A binder for this site on the chemotaxis protein MotB of Methylomagnum ishizawai faces mixed chemistry. Helices and a loop place acidic, basic and hydrophobic groups side by side, and covering the hydrophobic ones risks stripping water from their charged neighbours. All structures and outcomes here are computed, and none comes from an experiment.

Target sequence: MRLPAVLLASLFLGACVMQQTYDREHQLNQQLESELQSEQVQIQQLKDRLRITIEDSILYPSGRADLSREGRALLDKLAPTLQQATDHRIEVEGYTDDVPVGHHLKGKYKTNWELSSARAAGVVEYLQRKGIDPSRMTAAGHGQYQPEGDNSTASGRAENRRIDIDLVPIYTQN

Starting nanobody: QVQLQESGGGLVQAGGSLRLSCAASGSFSSDYEMGWYRQAPGKQREFVAISLGRLILYAGSVKGRFTISRDNAKNTVYLQMNSLEPEDTAVYYCNVDNDGVDYWGQGTQVTVSA

Folding the sequences together gives this model.
Amino acid sequence: MRLPAVLLASLFLGACVMQQTYDREHQLNQQLESELQSEQVQIQQLKDRLRITIEDSILYPSGRADLSREGRALLDKLAPTLQQATDHRIEVEGYTDDVPVGHHLKGKYKTNWELSSARAAGVVEYLQRKGIDPSRMTAAGHGQYQPEGDNSTASGRAENRRIDIDLVPIYTQN
Amino acid sequence: QVQLQESGGGLVQAGGSLRLSCAASGSFSSDYEMGWYRQAPGKQREFVAISLGRLILYAGSVKGRFTISRDNAKNTVYLQMNSLEPEDTAVYYCNVDNDGVDYWGQGTQVTVSA
């Protein structure tokens, strides 16, 4: 059985584009790791993006949604690489544990949807003030419904209270 | 006003260790940042480490070799430098950020011979 030459060429071009995307993400990952090391920041190369995960405890003062001085200092170190990576979109995503908002942030946020959204928006607003093009950025809140840790334990809840900053490649459309 | 006094620089063989210290005096807010930067000849000043509250950050090039620590009662920051390499040769500057105002020490020379 013979495949048409157009089908074979399309398969080869697709594999080449995948390898170039992987190499670019790997280079960005290495750049971030060489520029910044911290126990409060995890950098993961995923199949389709580079993910920077930051625990809420460093970004926000206890029981607050505005950025701490520590959070701003950390974002200041990330900002040059985010600014230079103009071939990527920046998706800032907030998450919470399953504890209802009423115990920690009375009067400001009714749900973990609002809290996570406000926290993500605050990061995007700060990065914009640092000179990152706002047309590259998106903020999203996910509430409590995408846990990575066990909400029945203190350490699992801490793991769930996080901000993800995703660098997502801008692909050329065919 | 903040004044900074650095000490601990010097000449050391590759693989050796040095400990820098920097004492800050003057008027501070309760949550000021302290840190270390360095500048090699012909290069721009580069970040080494900072300490601000619970946040401790290092440049990737010093990971596992350098340790920043701080004594808030004495307003003093330290940089323990182990496994020194010739590439670590630079003038090391203490930095304080107090309410958005940066203060810099005069620098202390660290020279690492092969």
């Amino acid at each position: 059985m013979r495949l048409p030459a157009v089908l074979l060429a399309s398969l080869f071009l697709g594999a080449c584009v995948m390898q170039q995307t992987y190499d670019r993400e790997h280079q960005l990952n290495q750049q971030l790791e060489s520029e910044l090391q911290s126990e409060q920041v995890q950098i993961q190369q995923l199949k389709d993006r580079l993910r920077i995960t930051i625990e809420d405890s460093i970004l926000y003062p206890s029981g607050r949604a505005d950025l701490s001085r520590e959070g701003r200092a950390l974002l200041d170190k990330l900002a040059p690489t985010l600014q230079q990576a103009t071939d990527h979109r920046i998706e800032v995503e907030g998450y919470t544990d399953d504890v209802p908002v009423g115990h920690h942030l009375k009067g400001k946020y009714k749900t973990n949807w609002e809290l996570s959204s406000a926290r993500a928006a605050g990061v995007v607003e700060y990065l914009q003030r640092k000179g990152i093009d706002p047309s590259r950025m998106t903020a999203a809140g996910h509430g409590q419904y995408q846990p990575e840790g066990d909400n029945s334990t203190a350490s699992g809840r801490a793991e769930n209270r996080r901000i993800d900053i995703d660098l997502v490649p801008i692909y050329t459309q065919n | 006003q903040v004044q900074l006094q650095e000490s601990g620089g010097g000449l050391v063989q590759a693989g050796g260790s040095l400990r820098l210290s920097c004492a800050a005096s003057g008027s501070f807010s309760s949550d000021y940042e302290m840190g270390w930067y360095r500048q090699a000849p012909g290069k721009q000043r580069e970040f080494v480490a900072i300490s601000l509250g619970r946040l401790i950050l290092y440049a990737g090039s010093v990971k596992g070799r350098f340790t920043i620590s701080r004594d808030n009662a004495k307003n003093t920051v330290y940089l323990q430098m182990n496994s020194l390499e010739p590439e670590d040769t630079a003038v090391y500057y203490c930095n304080v950020d107090n309410d958005g105002v940066d203060y810099w020490g005069q620098g202390t020379q660290v020279t690492v011979s092969a």

Numbering runs sequentially along each chain, without an antibody scheme. Every change is in the binder, and each variant is built on and compared with the parent sequence, the best design so far.

## Variant 1

Binder F28, in CDR1, makes no lasting contact with the target. Does F28L leave binding intact?

Prediction: Yes, predicted binding is essentially untouched, and the parent sequence stays. Leucine makes no lasting contact either, which probably explains the indifference.

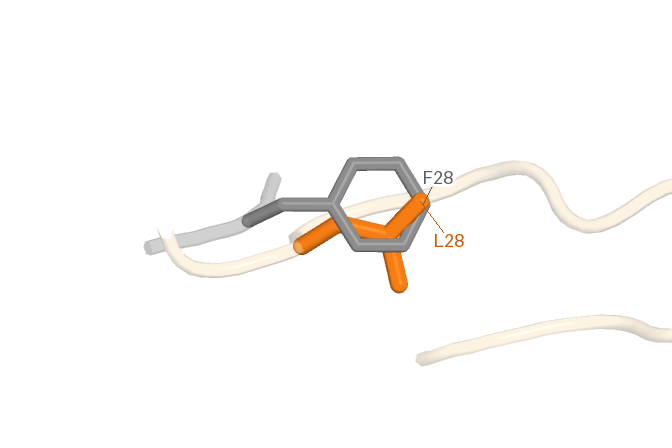
F28L, with the old side chain gray and the new one orange; target residues, blue in close-ups, are too distant to appear. Each close-up shows one of several predicted models, with close polar atoms joined by dashes; only those that persist from model to model count as bonds in the text.

## Variant 2

In CDR2, binder L52 rests against target R69 and E70, and binder L57 against target L74. What do L52V and L57I do to affinity?

Prediction: They raise modelled affinity, and both are carried forward. V52 keeps the same partners, while I57 reaches target L36, L74 and K77. Binder I50 also meets target K77, and binder R54 forms a salt bridge with target E70. Side chains that branch near the backbone may fit more snugly, though neither change can be credited alone.

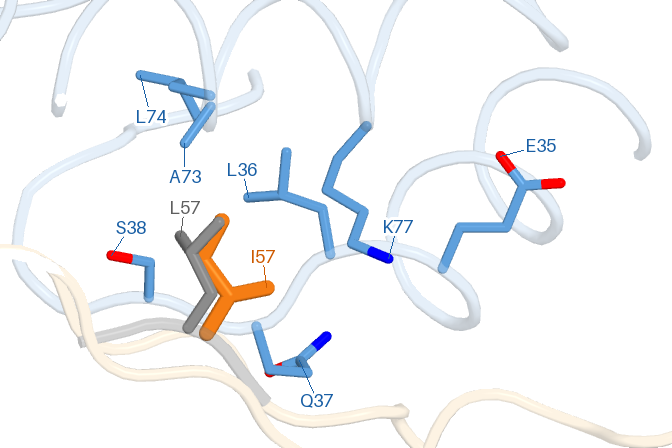
L57I among target residues including L36, L74 and K77.

## Variant 3

Binder E33 grazes target R69 and A73, binder L55 lies against target E70, A73 and L74, and binder Y58 shares a backbone hydrogen bond with target Q37. Could E33R, L55I and Y58F boost binding?

Prediction: No, expected binding falls sharply, and the parent sequence stays. No reliable bound arrangement emerges. Arginine near target R69 may be repelled, but the three effects cannot be separated.

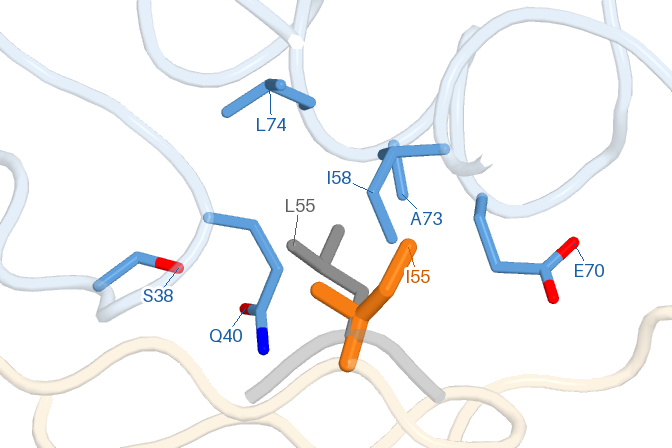
L55I laid onto the parent's pose, near target I58, E70, A73 and L74.

## Variant 4

The backbones of binder I56 and Y58 hydrogen-bond to target S38 and Q37 respectively, while binder I57 touches target L36, L74 and K77. How do I56V, I57L and Y58T affect binding?

Prediction: Unfavourably: computed binding suffers, and the changes are dropped. L57 keeps those partners and binder L55 gains target I58, but both hydrogen bonds disappear. Looser pairing with the target loop is a plausible cause.

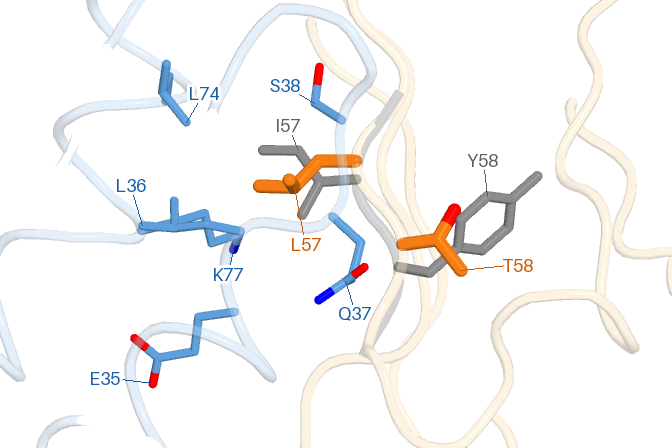
I57L and Y58T beside target L36, Q37, S38, L74 and K77.

## Variant 5

Binder I56 holds target S38 through a backbone hydrogen bond. What happens to complex formation with I56R?

Prediction: It is predicted to be disfavoured, so I56 stays. Arginine only brushes target Q37 and S38, and the bond is lost. The isoleucine side chain may help position the backbone for it.

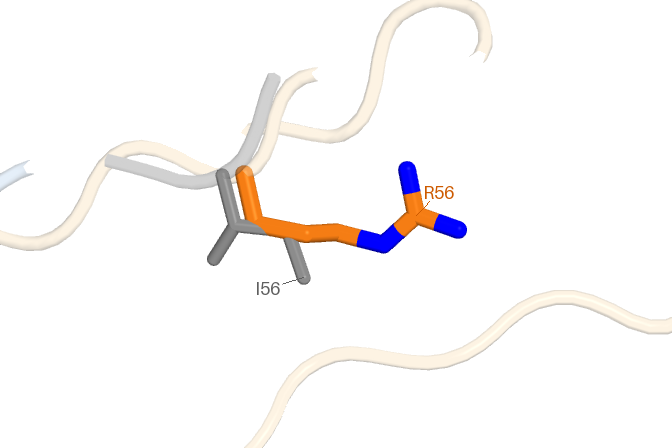
I56R, with no target residue near enough to draw.

## Variant 6

Binder E33 skims target R69 and A73, while binder F28 and N98 have no stable partners. Is there any binding penalty from F28L, E33L and N98D?

Prediction: None; they bring a predicted bonus, and all three join the parent sequence. L33 settles against target R69, while L28 and D98 remain without partners. Binder L55 gains target I58, though binder Y37 and I50 lose their hold on target K77. Leucine may suit the hydrocarbon stretch of the target arginine, but its contribution is not isolated.

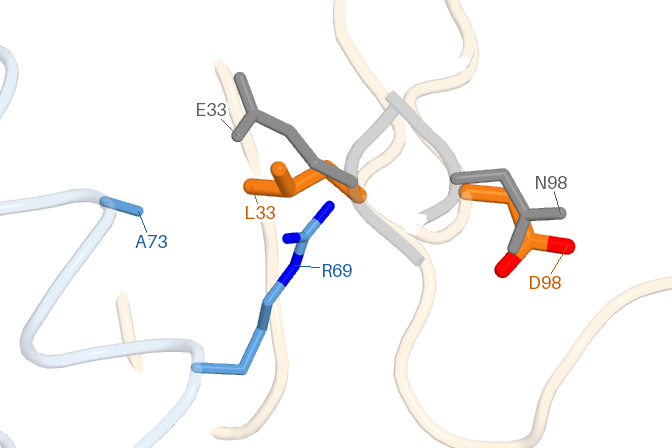
E33L and N98D, with target R69 and A73.

## Variant 7

Binder I57 now sits against target L36 and L74. Does I57T leave binding intact?

Prediction: No, it severely impairs modelled binding, and I57 stays. The variant finds no dependable placement on the target. Threonine branches like isoleucine but is smaller and polar, probably a poor match for two leucines.

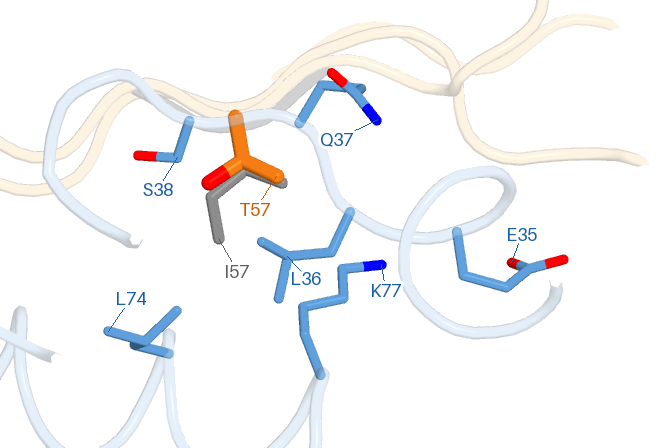
I57T laid onto the parent's pose, near target L36, L74 and K77.

## Variant 8

Binder I50, in CDR2, only just reaches target K77. What does I50L do to affinity?

Prediction: It raises predicted affinity and is carried forward. L50 now lies against target K77, although binder L55 loses target I58. Moving the branch outward may let leucine meet the lysine's hydrocarbon stem.

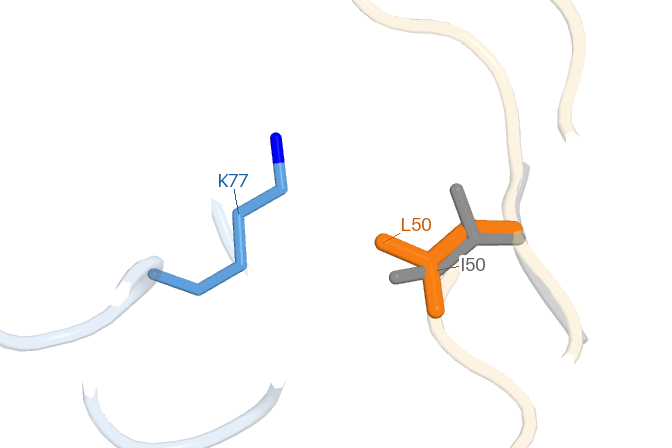
I50L beside target K77.

## Variant 9

Binder L33 touches target R69, binder V52 touches target R69 and E70, and binder I57 touches target L36, L74 and K77. Could L33R, V52L and I57L strengthen binding?

Prediction: No, binding is expected to weaken greatly, and the parent sequence stays. No convincing complex emerges. Placing a positive charge near target R69 and undoing variant 2 may both contribute.

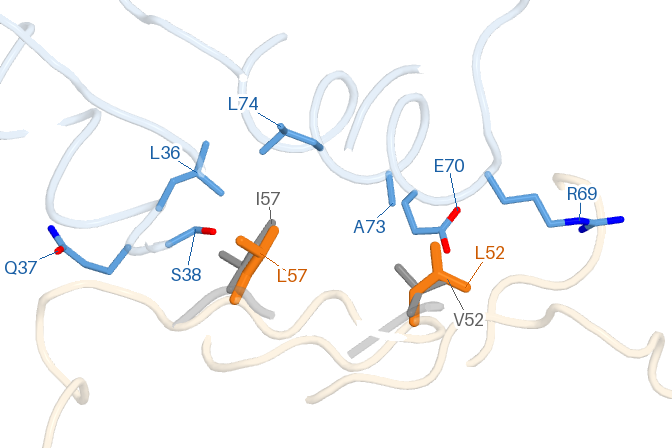
I57L and V52L, with target residues including L36, R69, E70 and L74.

## Variant 10

Binder L28 has no steady partner, while binder L33 and V52 share target R69, the valine also meeting target E70. What is the effect of L28I, L33P and V52Y?

Prediction: Strongly unfavourable for computed binding, so none is kept. Y52 hydrogen-bonds to target R69 and adds target A73, but I28 and P33 make no lasting contact. Binder L55 gains target I58, binder I57 loses target L74 and K77, and binder D97 loses its salt bridge to target R69. Tyrosine's bulk or proline's rigidity may unseat the wider interface.

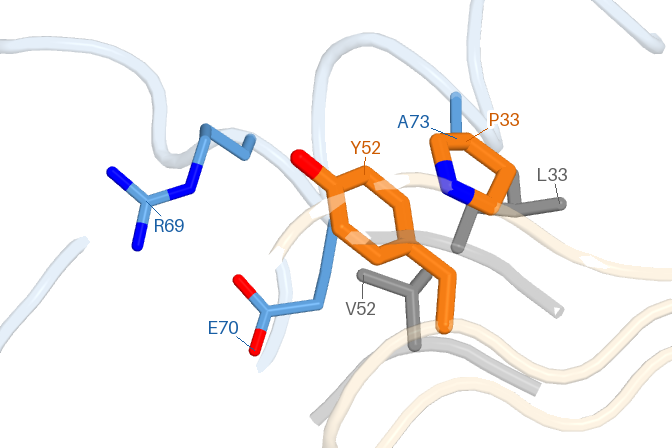
V52Y and L33P near target R69, E70 and A73.

## Variant 11

Binder G53, in CDR2, lightly brushes target E70. How does complex formation respond to G53T?

Prediction: It is predicted to be strongly disfavoured, so G53 stays. Threonine rests on target E70 and hydrogen-bonds to it, and binder D97 gains a backbone bond to target R69. However, binder V52 loses target R69 and binder I57 loses target K77. Glycine may permit a loop shape that seats these neighbours.

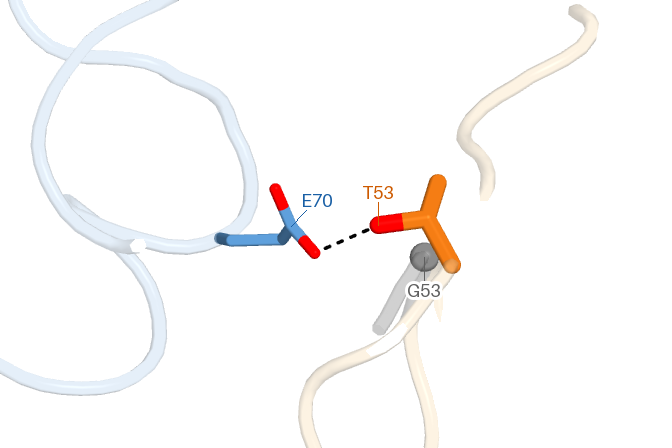
G53T beside target E70.

## Variant 12

Binder V52 and L55 together cover target R69, E70, A73 and L74, and the backbone of binder I56 bonds to target S38. Is there any penalty from V52R, L55Y and I56N?

Prediction: Yes, a large predicted penalty, and the parent sequence stays. The binder cannot be placed with confidence. Larger side chains may crowd the target helix, but no contacts are available to confirm this.

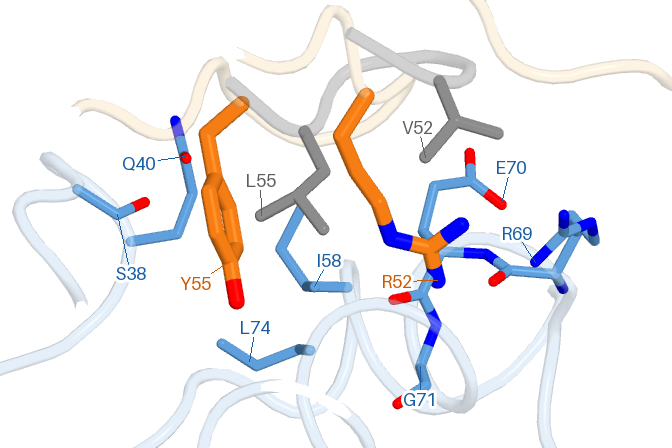
L55Y and V52R laid onto the parent's pose, near target I58, R69, E70 and L74.

## Variant 13

Binder L33 leans on target R69. Does L33R alone leave binding intact?

Prediction: No, it badly impairs expected binding, and L33 stays. As in variants 3 and 9, which also carry R33, no reliable complex emerges. This change is sufficient by itself, probably because the two arginines repel.

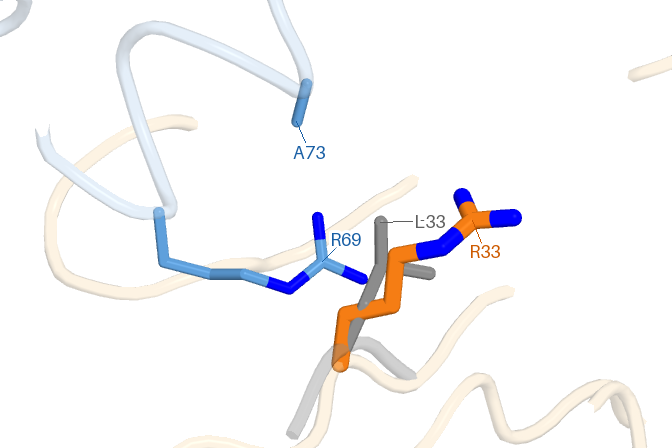
L33R laid onto the parent's pose, beside target R69 and A73.

## Variant 14

Binder L33 contacts target R69, and binder Y58 pairs backbones with target Q37. What do L33F and Y58W do to affinity?

Prediction: They lower modelled affinity and are dropped. F33 touches target R69 and A73, while W58 keeps the backbone bond and rests against target Q37. Binder D31 gains a salt bridge to target R72, and binder R54 a hydrogen bond to target S57. These added contacts do not explain the decline.

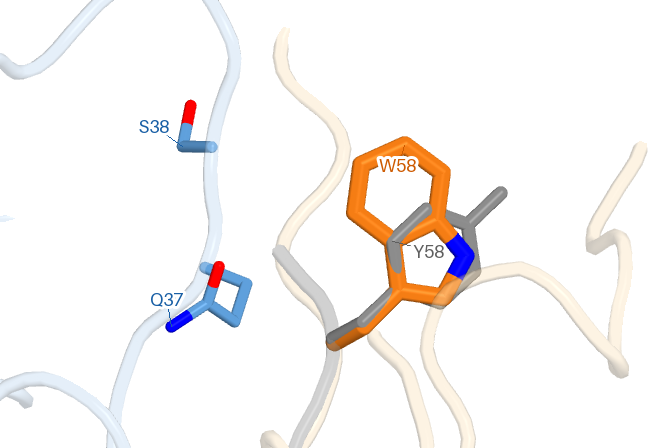
Y58W beside target Q37 and S38.

## Variant 15

Binder L33 meets target R69, binder G53 grazes target E70, and binder R54 hydrogen-bonds to target S57 and E70. Could L33V, G53R and R54V boost binding?

Prediction: No, they reduce predicted binding, and the parent sequence stays. V33 retains target R69 and R53 forms a salt bridge with target E70, but V54 loses both hydrogen bonds. The new charge pair may not repay that loss or the replacement of glycine.

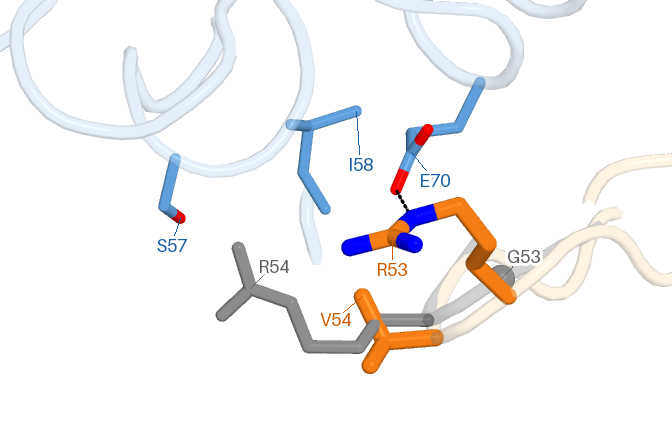
R54V and G53R near target S57, I58 and E70.

## Variant 16

Binder V52 lies against target R69 and E70, and binder I57 against target L36, L74 and K77. How do V52L and I57L affect binding?

Prediction: Very unfavourably for computed binding, so neither is kept. The leucines hold the same partners, and binder D31, Y37 and D97 gain hydrogen bonds, but binder L33 loses target R69. Contacts alone hardly explain so large a drop; as in variant 2, side-chain shape probably matters.

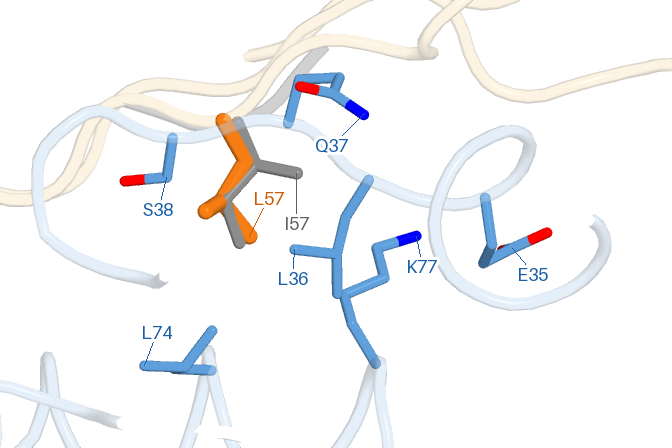
I57L among target residues including L36, L74 and K77.

## Variant 17

Target R69 touches binder L33 and forms a salt bridge with binder D97 in CDR3, while target Q37 pairs backbones with binder Y58. What happens to complex formation with L33F, Y58L and D97N?

Prediction: It is predicted to be disfavoured, and the parent sequence stays. F33 shifts to target A73, L58 keeps the backbone bond, and N97 loses steady contact. Removing the salt bridge may outweigh new contacts from binder S30, D31 and V52, though that change is not isolated.

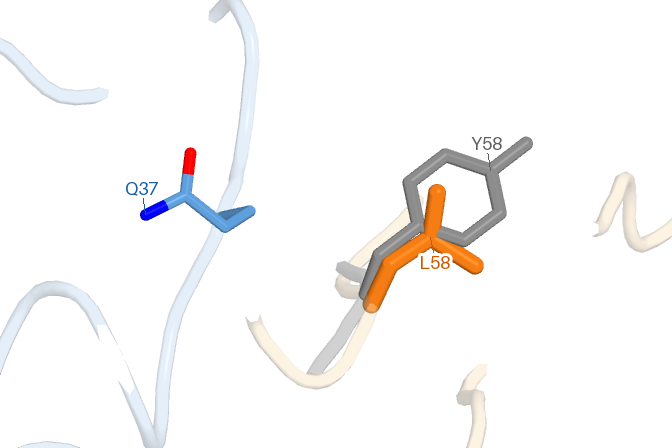
Y58L beside target Q37.

## Variant 18

Binder L55 nestles against target E70, A73 and L74. Is there any binding penalty from L55I?

Prediction: Yes, a large modelled penalty, so L55 stays. Isoleucine trades target A73 for target I58, and binder Y37 gains a hydrogen bond to target K77. Since the two side chains are isomers, leucine's shape probably fits this helix better.

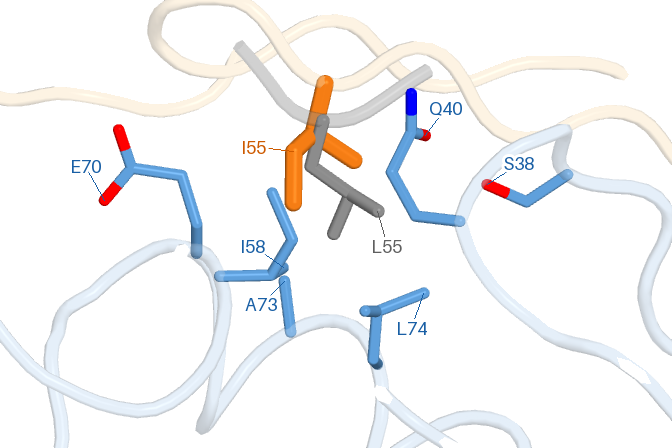
L55I near target I58, E70, A73 and L74.

## Which design comes out ahead?

Variant 8 is the overall best, carrying F28L, E33L, I50L, L52V, L57I and N98D. Its predicted binding is far better than the starting nanobody's, with moderate confidence in the modelled interface.

Final sequence: QVQLQESGGGLVQAGGSLRLSCAASGSLSSDYLMGWYRQAPGKQREFVALSVGRLIIYAGSVKGRFTISRDNAKNTVYLQMNSLEPEDTAVYYCNVDDDGVDYWGQGTQVTVSA

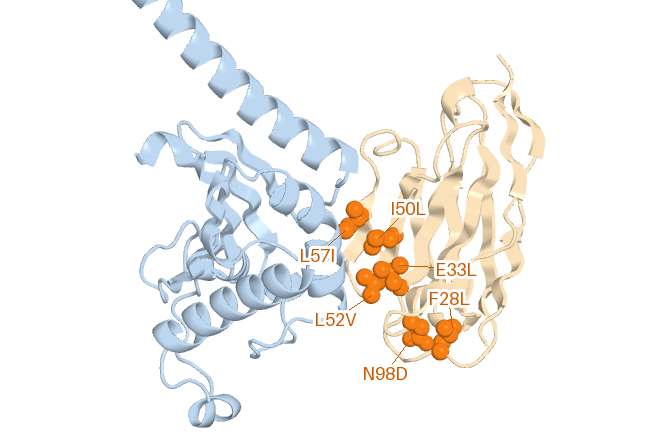
The whole final complex, with the target pale blue, the binder pale orange and side chains that differ from the start as orange spheres.

## What does this target want from a binder?

The predictions favour precisely shaped aliphatic side chains, mostly in CDR2. Binder L55 and I57 cover the patch around target L36, A73 and L74, while binder L33, L50 and V52 lie against target R69, E70 and K77, probably along their hydrocarbon portions. Isomers are not interchangeable: leucine is preferred at binder positions 50 and 55, whereas V52 and I57 are favoured as a pair over two leucines.

Polar contacts frame this patch. The backbones of binder I56, Y58 and G60 bond to target S38, Q37 and S34 respectively. Binder R54 holds target S57 and E70, and acidic binder D97 pairs with target R69. In the framework, binder F47 and K63 touch target K77 and Q37, but neither is varied.

The predictions argue against arginine at binder positions 33 and 56 and threonine at 53 and 57. Bulky residues at 52 and 55 and replacements for binder Y58 also fare poorly, though only tested alongside other changes. An added hydrogen bond or salt bridge does not by itself mean better predicted binding.